# Nanobody mutations against a Gilliamella apicola tail fiber assembly protein

The target is a tail fiber assembly protein from Gilliamella apicola, or possibly one domain of it. The site is mostly helical, with a short loop, and mixes hydrophobic side chains with charged ones. The binder is a 123-residue nanobody. All structures and binding outcomes here come from prediction, and nothing has been measured.

Target sequence: MYSIETGGETILQEVGEIPDGFTELKPASEFDSWDGKKWQFDKNKQHQYEVNQALTKKNQFIAEATSQLSYLQDAVDSQIASEQEAQLLIEWKKYRVLINRIDIELAPNIEWPNQPK

Starting nanobody: QVQLQESGGGLVQAGSSLRLACAATGSEFIVEVFGWYRQAPGKQRGMVAIITYNGSTVYADSVKGRFTISRDNAKNTVYLQMNSLKPEDTATYYCHAIVVHGGSYYYEDDFYWGQGTQVTVSS

Numbering runs sequentially along each chain and follows no antibody scheme. At the start, the nanobody's CDR2 and nearby framework cover target Val76, Asp77, Glu83 and Ala86. CDR1 meets Ile90 and Lys93, and CDR3 reaches along to Arg101. Each mutant is built on the best design so far, the incumbent, and compared with it.

## Y107D

Tyr107 in the nanobody's CDR3 only grazes target Asn100. Replacing it with aspartate is predicted to boost binding, and this mutant becomes the incumbent.

Asp107 lightly touches target Asn100 and Arg101, while the larger changes lie elsewhere. Binder Tyr106 now packs against Arg96, Phe111 against Lys93, and Asp109 gains a backbone hydrogen bond to Arg101. Binder Val33 loosens from Lys93, and Asn54 loses its hydrogen bond to Asp77. Added negative charge probably suits this basic stretch, though Asp107 forms no salt bridge itself.

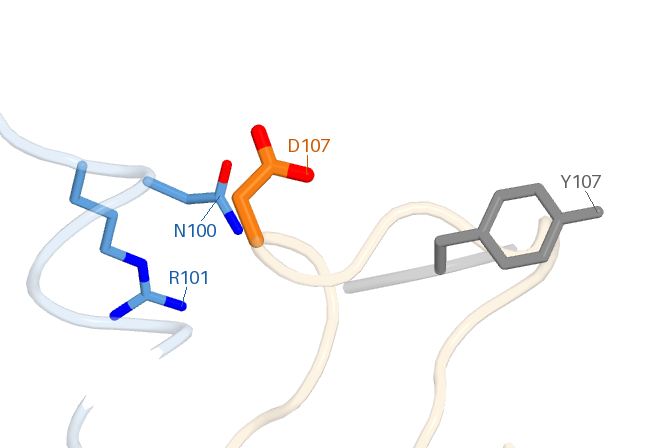
Y107D near target Asn100 and Arg101, with the old binder laid onto the new pose, the old side chain gray, the new one orange and target residues blue. Only one of the repeated predictions is pictured each time, with dashes for its possible hydrogen bonds; a bond that most other predictions lack is treated as absent in the text.

## S56V

Ser56 in CDR2 rests against target Val76. Valine here is predicted to diminish binding sharply, and the incumbent stays.

The mutant cannot be placed on the target with confidence, so there are no contacts to read. Valine branches right beside the backbone, which may be awkward for this loop or the space around it.

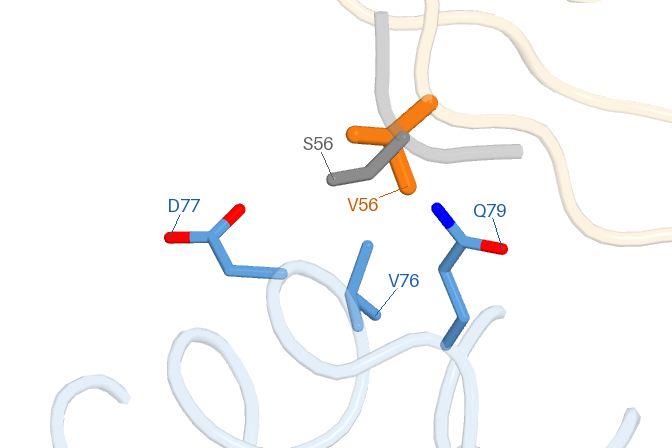
S56V with target Val76, Asp77 and Gln79.

## V33I

Val33 in CDR1 now only brushes target Ile90 and Lys93. The predicted effect of isoleucine is positive, and V33I is carried forward.

Ile33 packs against both residues. Its extra carbon probably closes a gap to Ile90 and the aliphatic stem of Lys93. That seems to outweigh the packing lost between binder Ile98 and Lys93, Tyr106 and Arg96, and Asp109 and Val97.

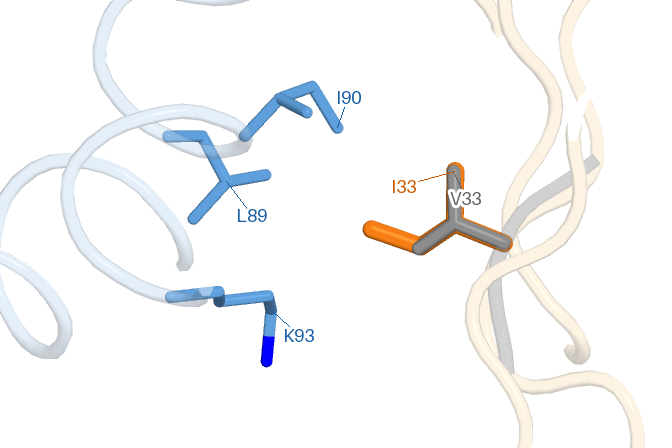
V33I with target Leu89, Ile90 and Lys93.

## G55N

Gly55 in CDR2 makes glancing contact with target Gln79. Asparagine leaves predicted binding about where it was and is not kept. The contact stays marginal, suggesting that the added amide finds no partner.

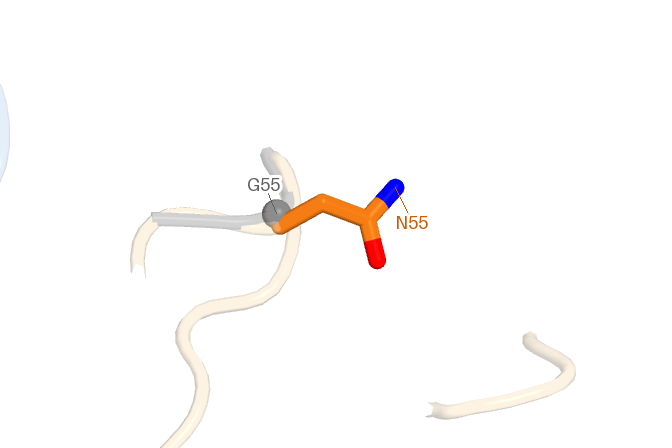
G55N, with no target residue near enough to draw.

## S56G

This mutation removes the side chain of binder Ser56, which lies against target Val76. The predicted effect is neutral, so serine remains.

Gly56 just skims target Val76, Asp77 and Gln79, but its neighbors step in. Binder Thr52 packs against Val76 and hydrogen bonds to Asp77, and Gly55 makes a backbone hydrogen bond to Gln79. Framework Met47 loses its packing with target Gln87. These gains and losses may simply cancel.

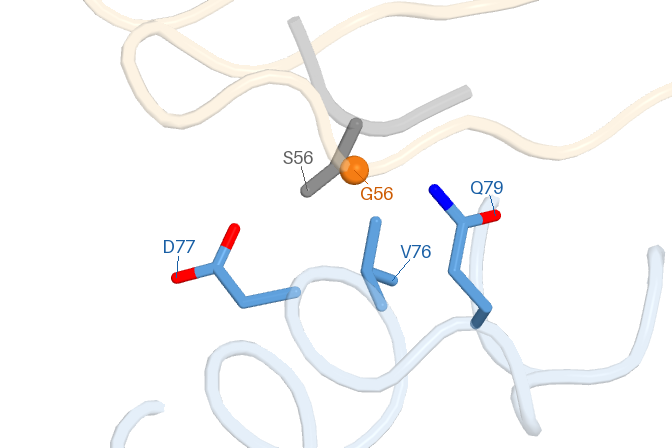
S56G with target Val76, Asp77 and Gln79.

## S56A

Alanine removes only the hydroxyl from binder Ser56, next to target Val76. Predicted binding hardly moves, and the incumbent holds. Ala56 packs against target Asp77 instead, so the hydroxyl appears dispensable.

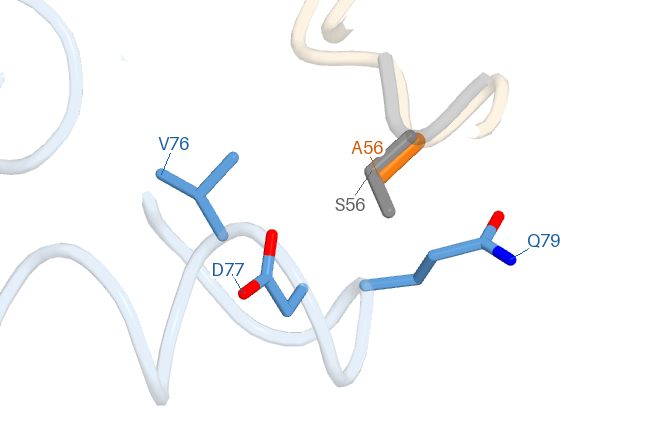
S56A beside target Val76, Asp77 and Gln79.

## Y59R

Tyr59 in CDR2 is in faint contact with target Glu83. Arginine makes no appreciable difference to predicted binding and is dropped. Although the charges are complementary, Arg59 gets no more than the same faint contact, probably because it is poorly placed for a salt bridge.

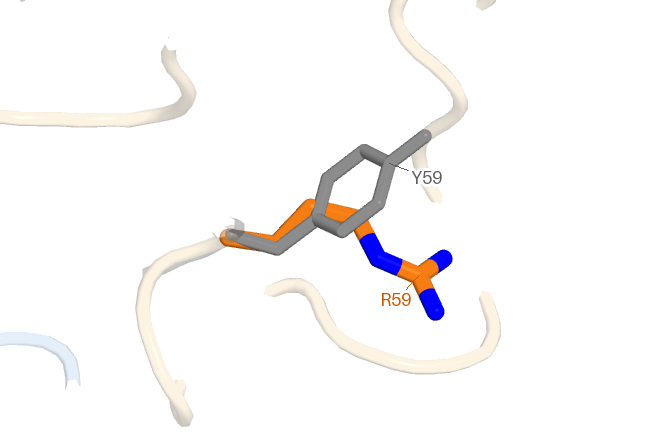
Y59R, with no target residue within drawing distance.

## S56N

Here binder Ser56, packed against target Val76, becomes asparagine. The predicted effect is negligible, and the incumbent is retained.

Asn56 packs against target Val76, Asp77 and Gln79, and hydrogen bonds to Gln79 and the backbone of Asp77. The richer contacts bring no predicted gain, perhaps because they replace bonds to water. Since asparagine fits, size alone is unlikely to explain the valine result.

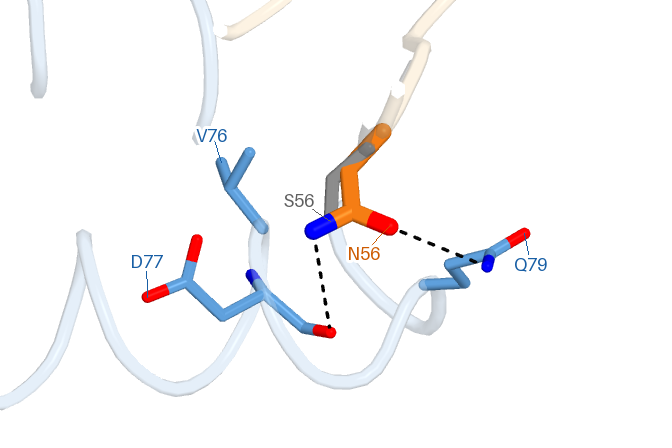
S56N with target Val76, Asp77 and Gln79.

## D109E + D110S

In CDR3, Asp109 lightly touches target Lys93, Val97 and Arg101, while Asp110 forms a salt bridge with Arg101. Together the mutations are predicted to boost binding, giving a new incumbent.

Glu109 packs against Lys93 and forms salt bridges with Lys93 and Arg96, whereas Ser110 has no persistent contact. Target Arg101 still has a partner in binder Glu108. Glutamate's longer reach is a plausible explanation, but neither mutation is tested alone, so the credit belongs to the pair.

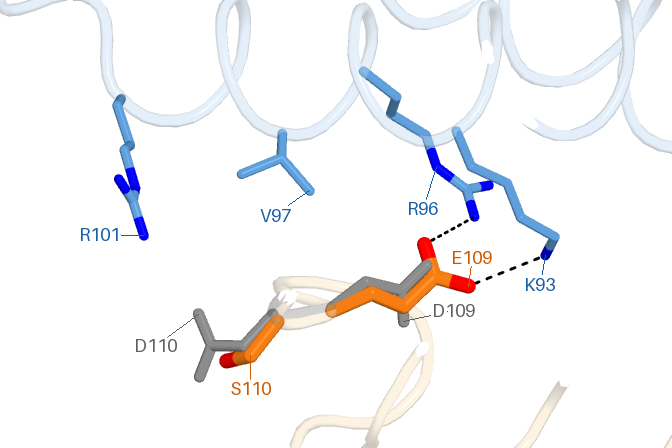
D109E + D110S with target Lys93, Arg96, Val97 and Arg101.

## I33Q + V58K

Ile33 in CDR1 packs against target Ile90 and Lys93, and Val58 in CDR2 against Val76 and Ala86. The predicted effect of changing both is strongly negative, and the mutant is discarded.

No reliable pose emerges. Both mutations put polar groups where hydrophobic side chains met the target, which is probably costly, but their shares cannot be separated.

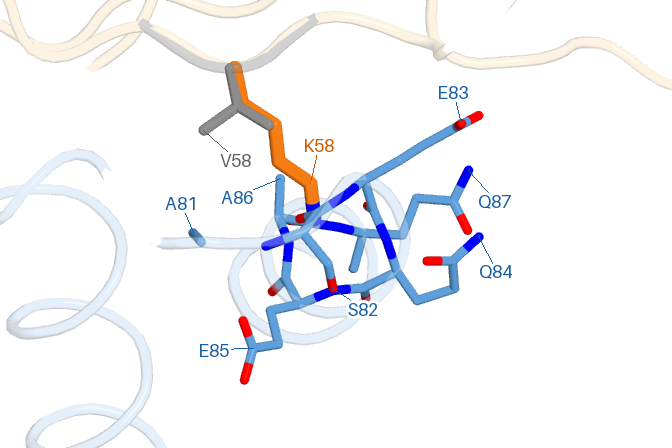
V58K near target Glu83, Ala86 and Gln87, with the mutant laid onto the earlier design's pose.

## G55R + Y106E

Neither Gly55 in CDR2 nor Tyr106 in CDR3 keeps a steady contact in the incumbent. With both changed, predicted binding is much the same, and neither mutation is adopted. Arg55 and Glu106 also stay clear of the target, presumably leaving their charges in solvent.

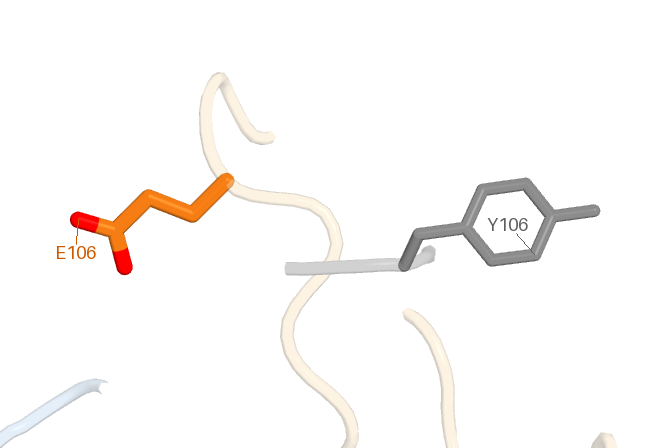
Y106E, with the old binder laid onto the new pose and no target residue near enough to draw.

## S56N + F111S

Binder Ser56 touches target Val76, and Phe111 in CDR3 lies across Lys93, Lys94 and Val97. This pair is predicted to diminish binding greatly, so the incumbent stands.

Asn56 packs against Val76 and Asp77 and hydrogen bonds to Asp77, but Ser111 loses hold of the target. Binder Glu108 also loses its salt bridge to Arg101, and Glu109 loses its bridge to Arg96 and its packing with Lys93. S56N alone was neutral on an earlier incumbent, making F111S the likely cause. The aromatic ring may anchor CDR3 so that its acidic residues meet their partners.

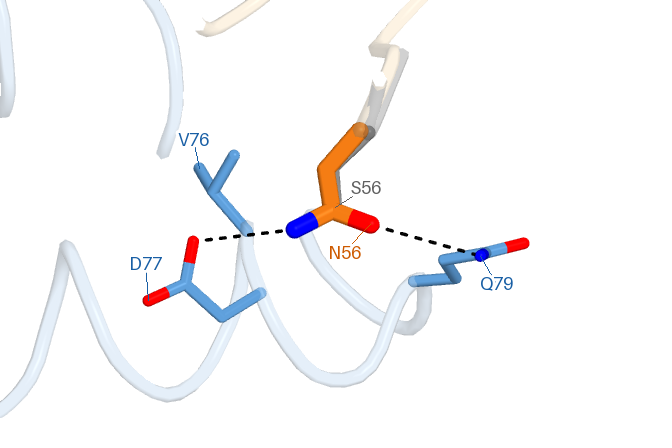
The S56N mutation of this pair, with target Val76, Asp77 and Gln79.

## Y106E

Binder Tyr106, which has no lasting target contact, now changes on its own. The predicted effect is neutral, and tyrosine stays. Glu106 finds no partner either, suggesting that extra negative charge in CDR3 is not enough without suitable placement.

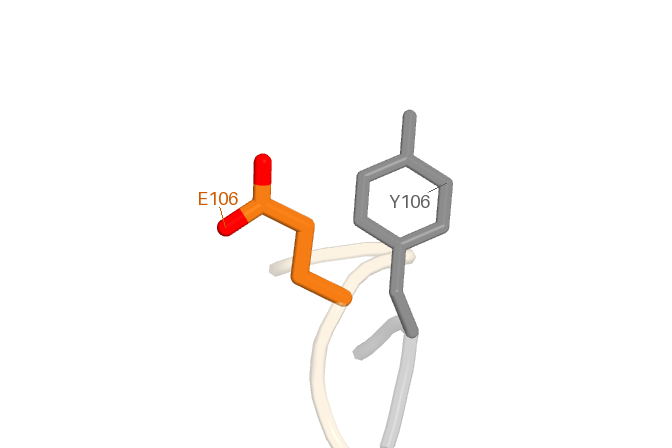
Y106E, with no target residue close enough to show.

## I33R + S56Y

Binder Ile33 sits against target Ile90 and Lys93, and Ser56 against Val76. Arginine and tyrosine together are predicted to diminish binding severely and are not carried forward.

The complex has no dependable pose. Arg33 would bring positive charge to a hydrophobic contact beside target Lys93, and Tyr56 may crowd its surroundings. Either or both could be responsible.

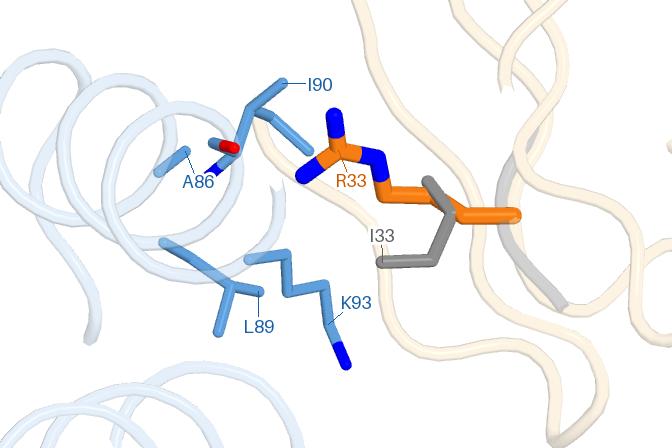
I33R near target Ala86, Leu89, Ile90 and Lys93, with the mutant laid onto the earlier design's pose.

## E32K

Glu32 in CDR1 forms a salt bridge with target Lys93. Reversing its charge has a large negative predicted effect, and the incumbent is kept.

Lys32 now sits close to Lys93, so attraction probably gives way to repulsion. Binder Glu109 also loses its salt bridge to Arg96, and Ser56 trades its packing with Val76 for a hydrogen bond to the backbone of Asp77.

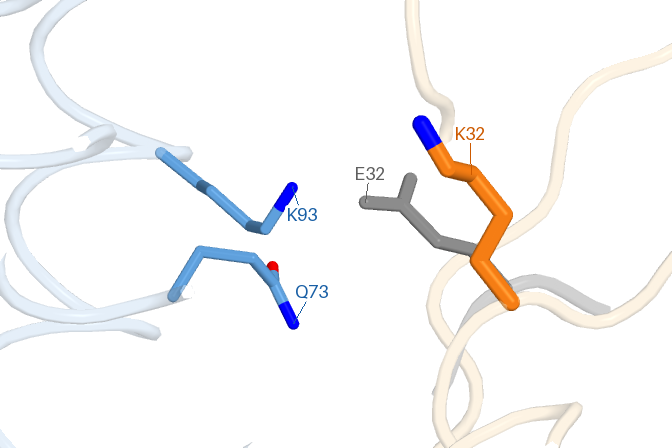
E32K with target Gln73 and Lys93.

## I98V

Ile98 in CDR3 packs against target Ile90. Shortening it to valine leaves predicted binding essentially unchanged, so isoleucine remains. Val98 only grazes Ile90 and Lys93, but binder Ile33 gains packing with target Leu89, which may compensate.

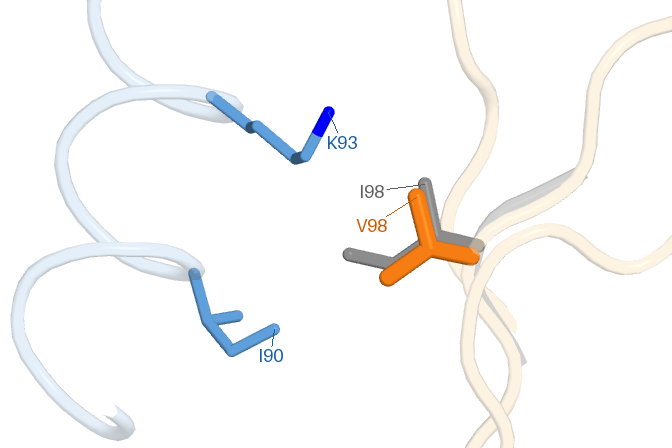
I98V with target Ile90 and Lys93.

## N54K

Asn54 in CDR2 has no consistent target contact in the incumbent. Lysine is predicted neither to boost nor to diminish binding and is left out. Lys54 does not engage the target either, which probably explains the indifference.

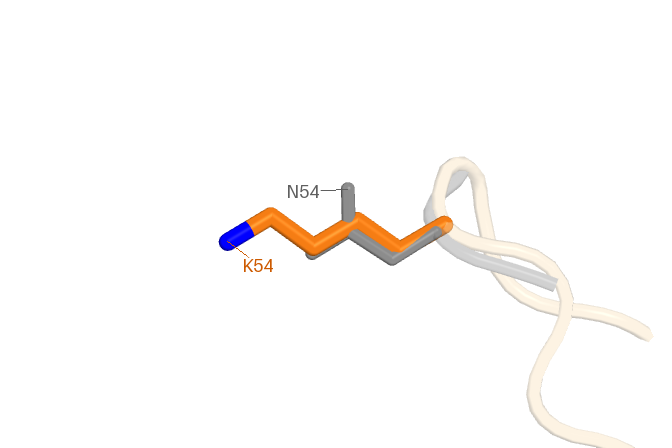
N54K, with no target residue in drawing range.

## What the target wants from a binder

The best design is Y107D + V33I + D109E + D110S. Its predicted binding is far better than that of the starting nanobody, although the modelled interface is only moderately confident.

Final nanobody: QVQLQESGGGLVQAGSSLRLACAATGSEFIVEIFGWYRQAPGKQRGMVAIITYNGSTVYADSVKGRFTISRDNAKNTVYLQMNSLKPEDTATYYCHAIVVHGGSYYDEESFYWGQGTQVTVSS

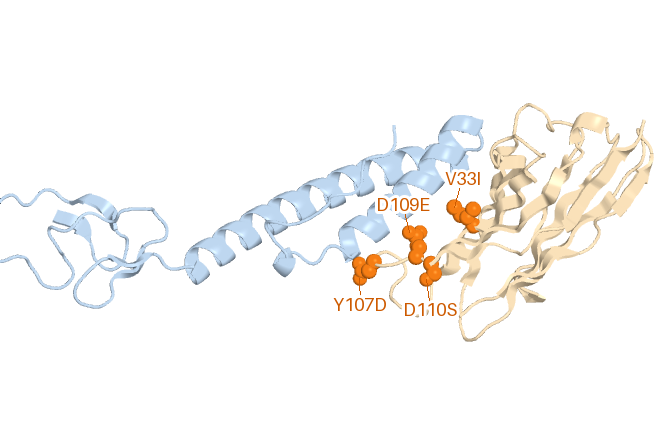
The final complex, with the target pale blue, the binder pale orange and side chains that differ from the start as orange spheres.

The predictions favor acidic side chains that reach the target's basic residues: binder Glu32 to Lys93, Glu109 to Lys93 and Arg96, and Glu108 to Arg101. Aspartate is also preferred to tyrosine at nearby binder position 107.

They favor hydrophobic packing alongside these charges. Binder Phe111 covers Val97, Lys93 and Lys94 and appears to be an anchor. Against target Ile90, binder position 33 does better with isoleucine than valine, while position 98 accepts either. Binder Met47, Ile50 and Val58 gather around target Ala86, with Val58 also reaching Val76, though none is tested alone.

Binder position 56 tolerates serine, glycine, alanine or asparagine, and the mutations tried at 54, 55, 59 and 106 make little predicted difference. The predictions argue against valine at 56 and lysine at 32. Less certainly, because the evidence comes from paired mutations, they also argue against losing the ring at 111, placing polar or charged residues at 33 and 58, and putting tyrosine at 56.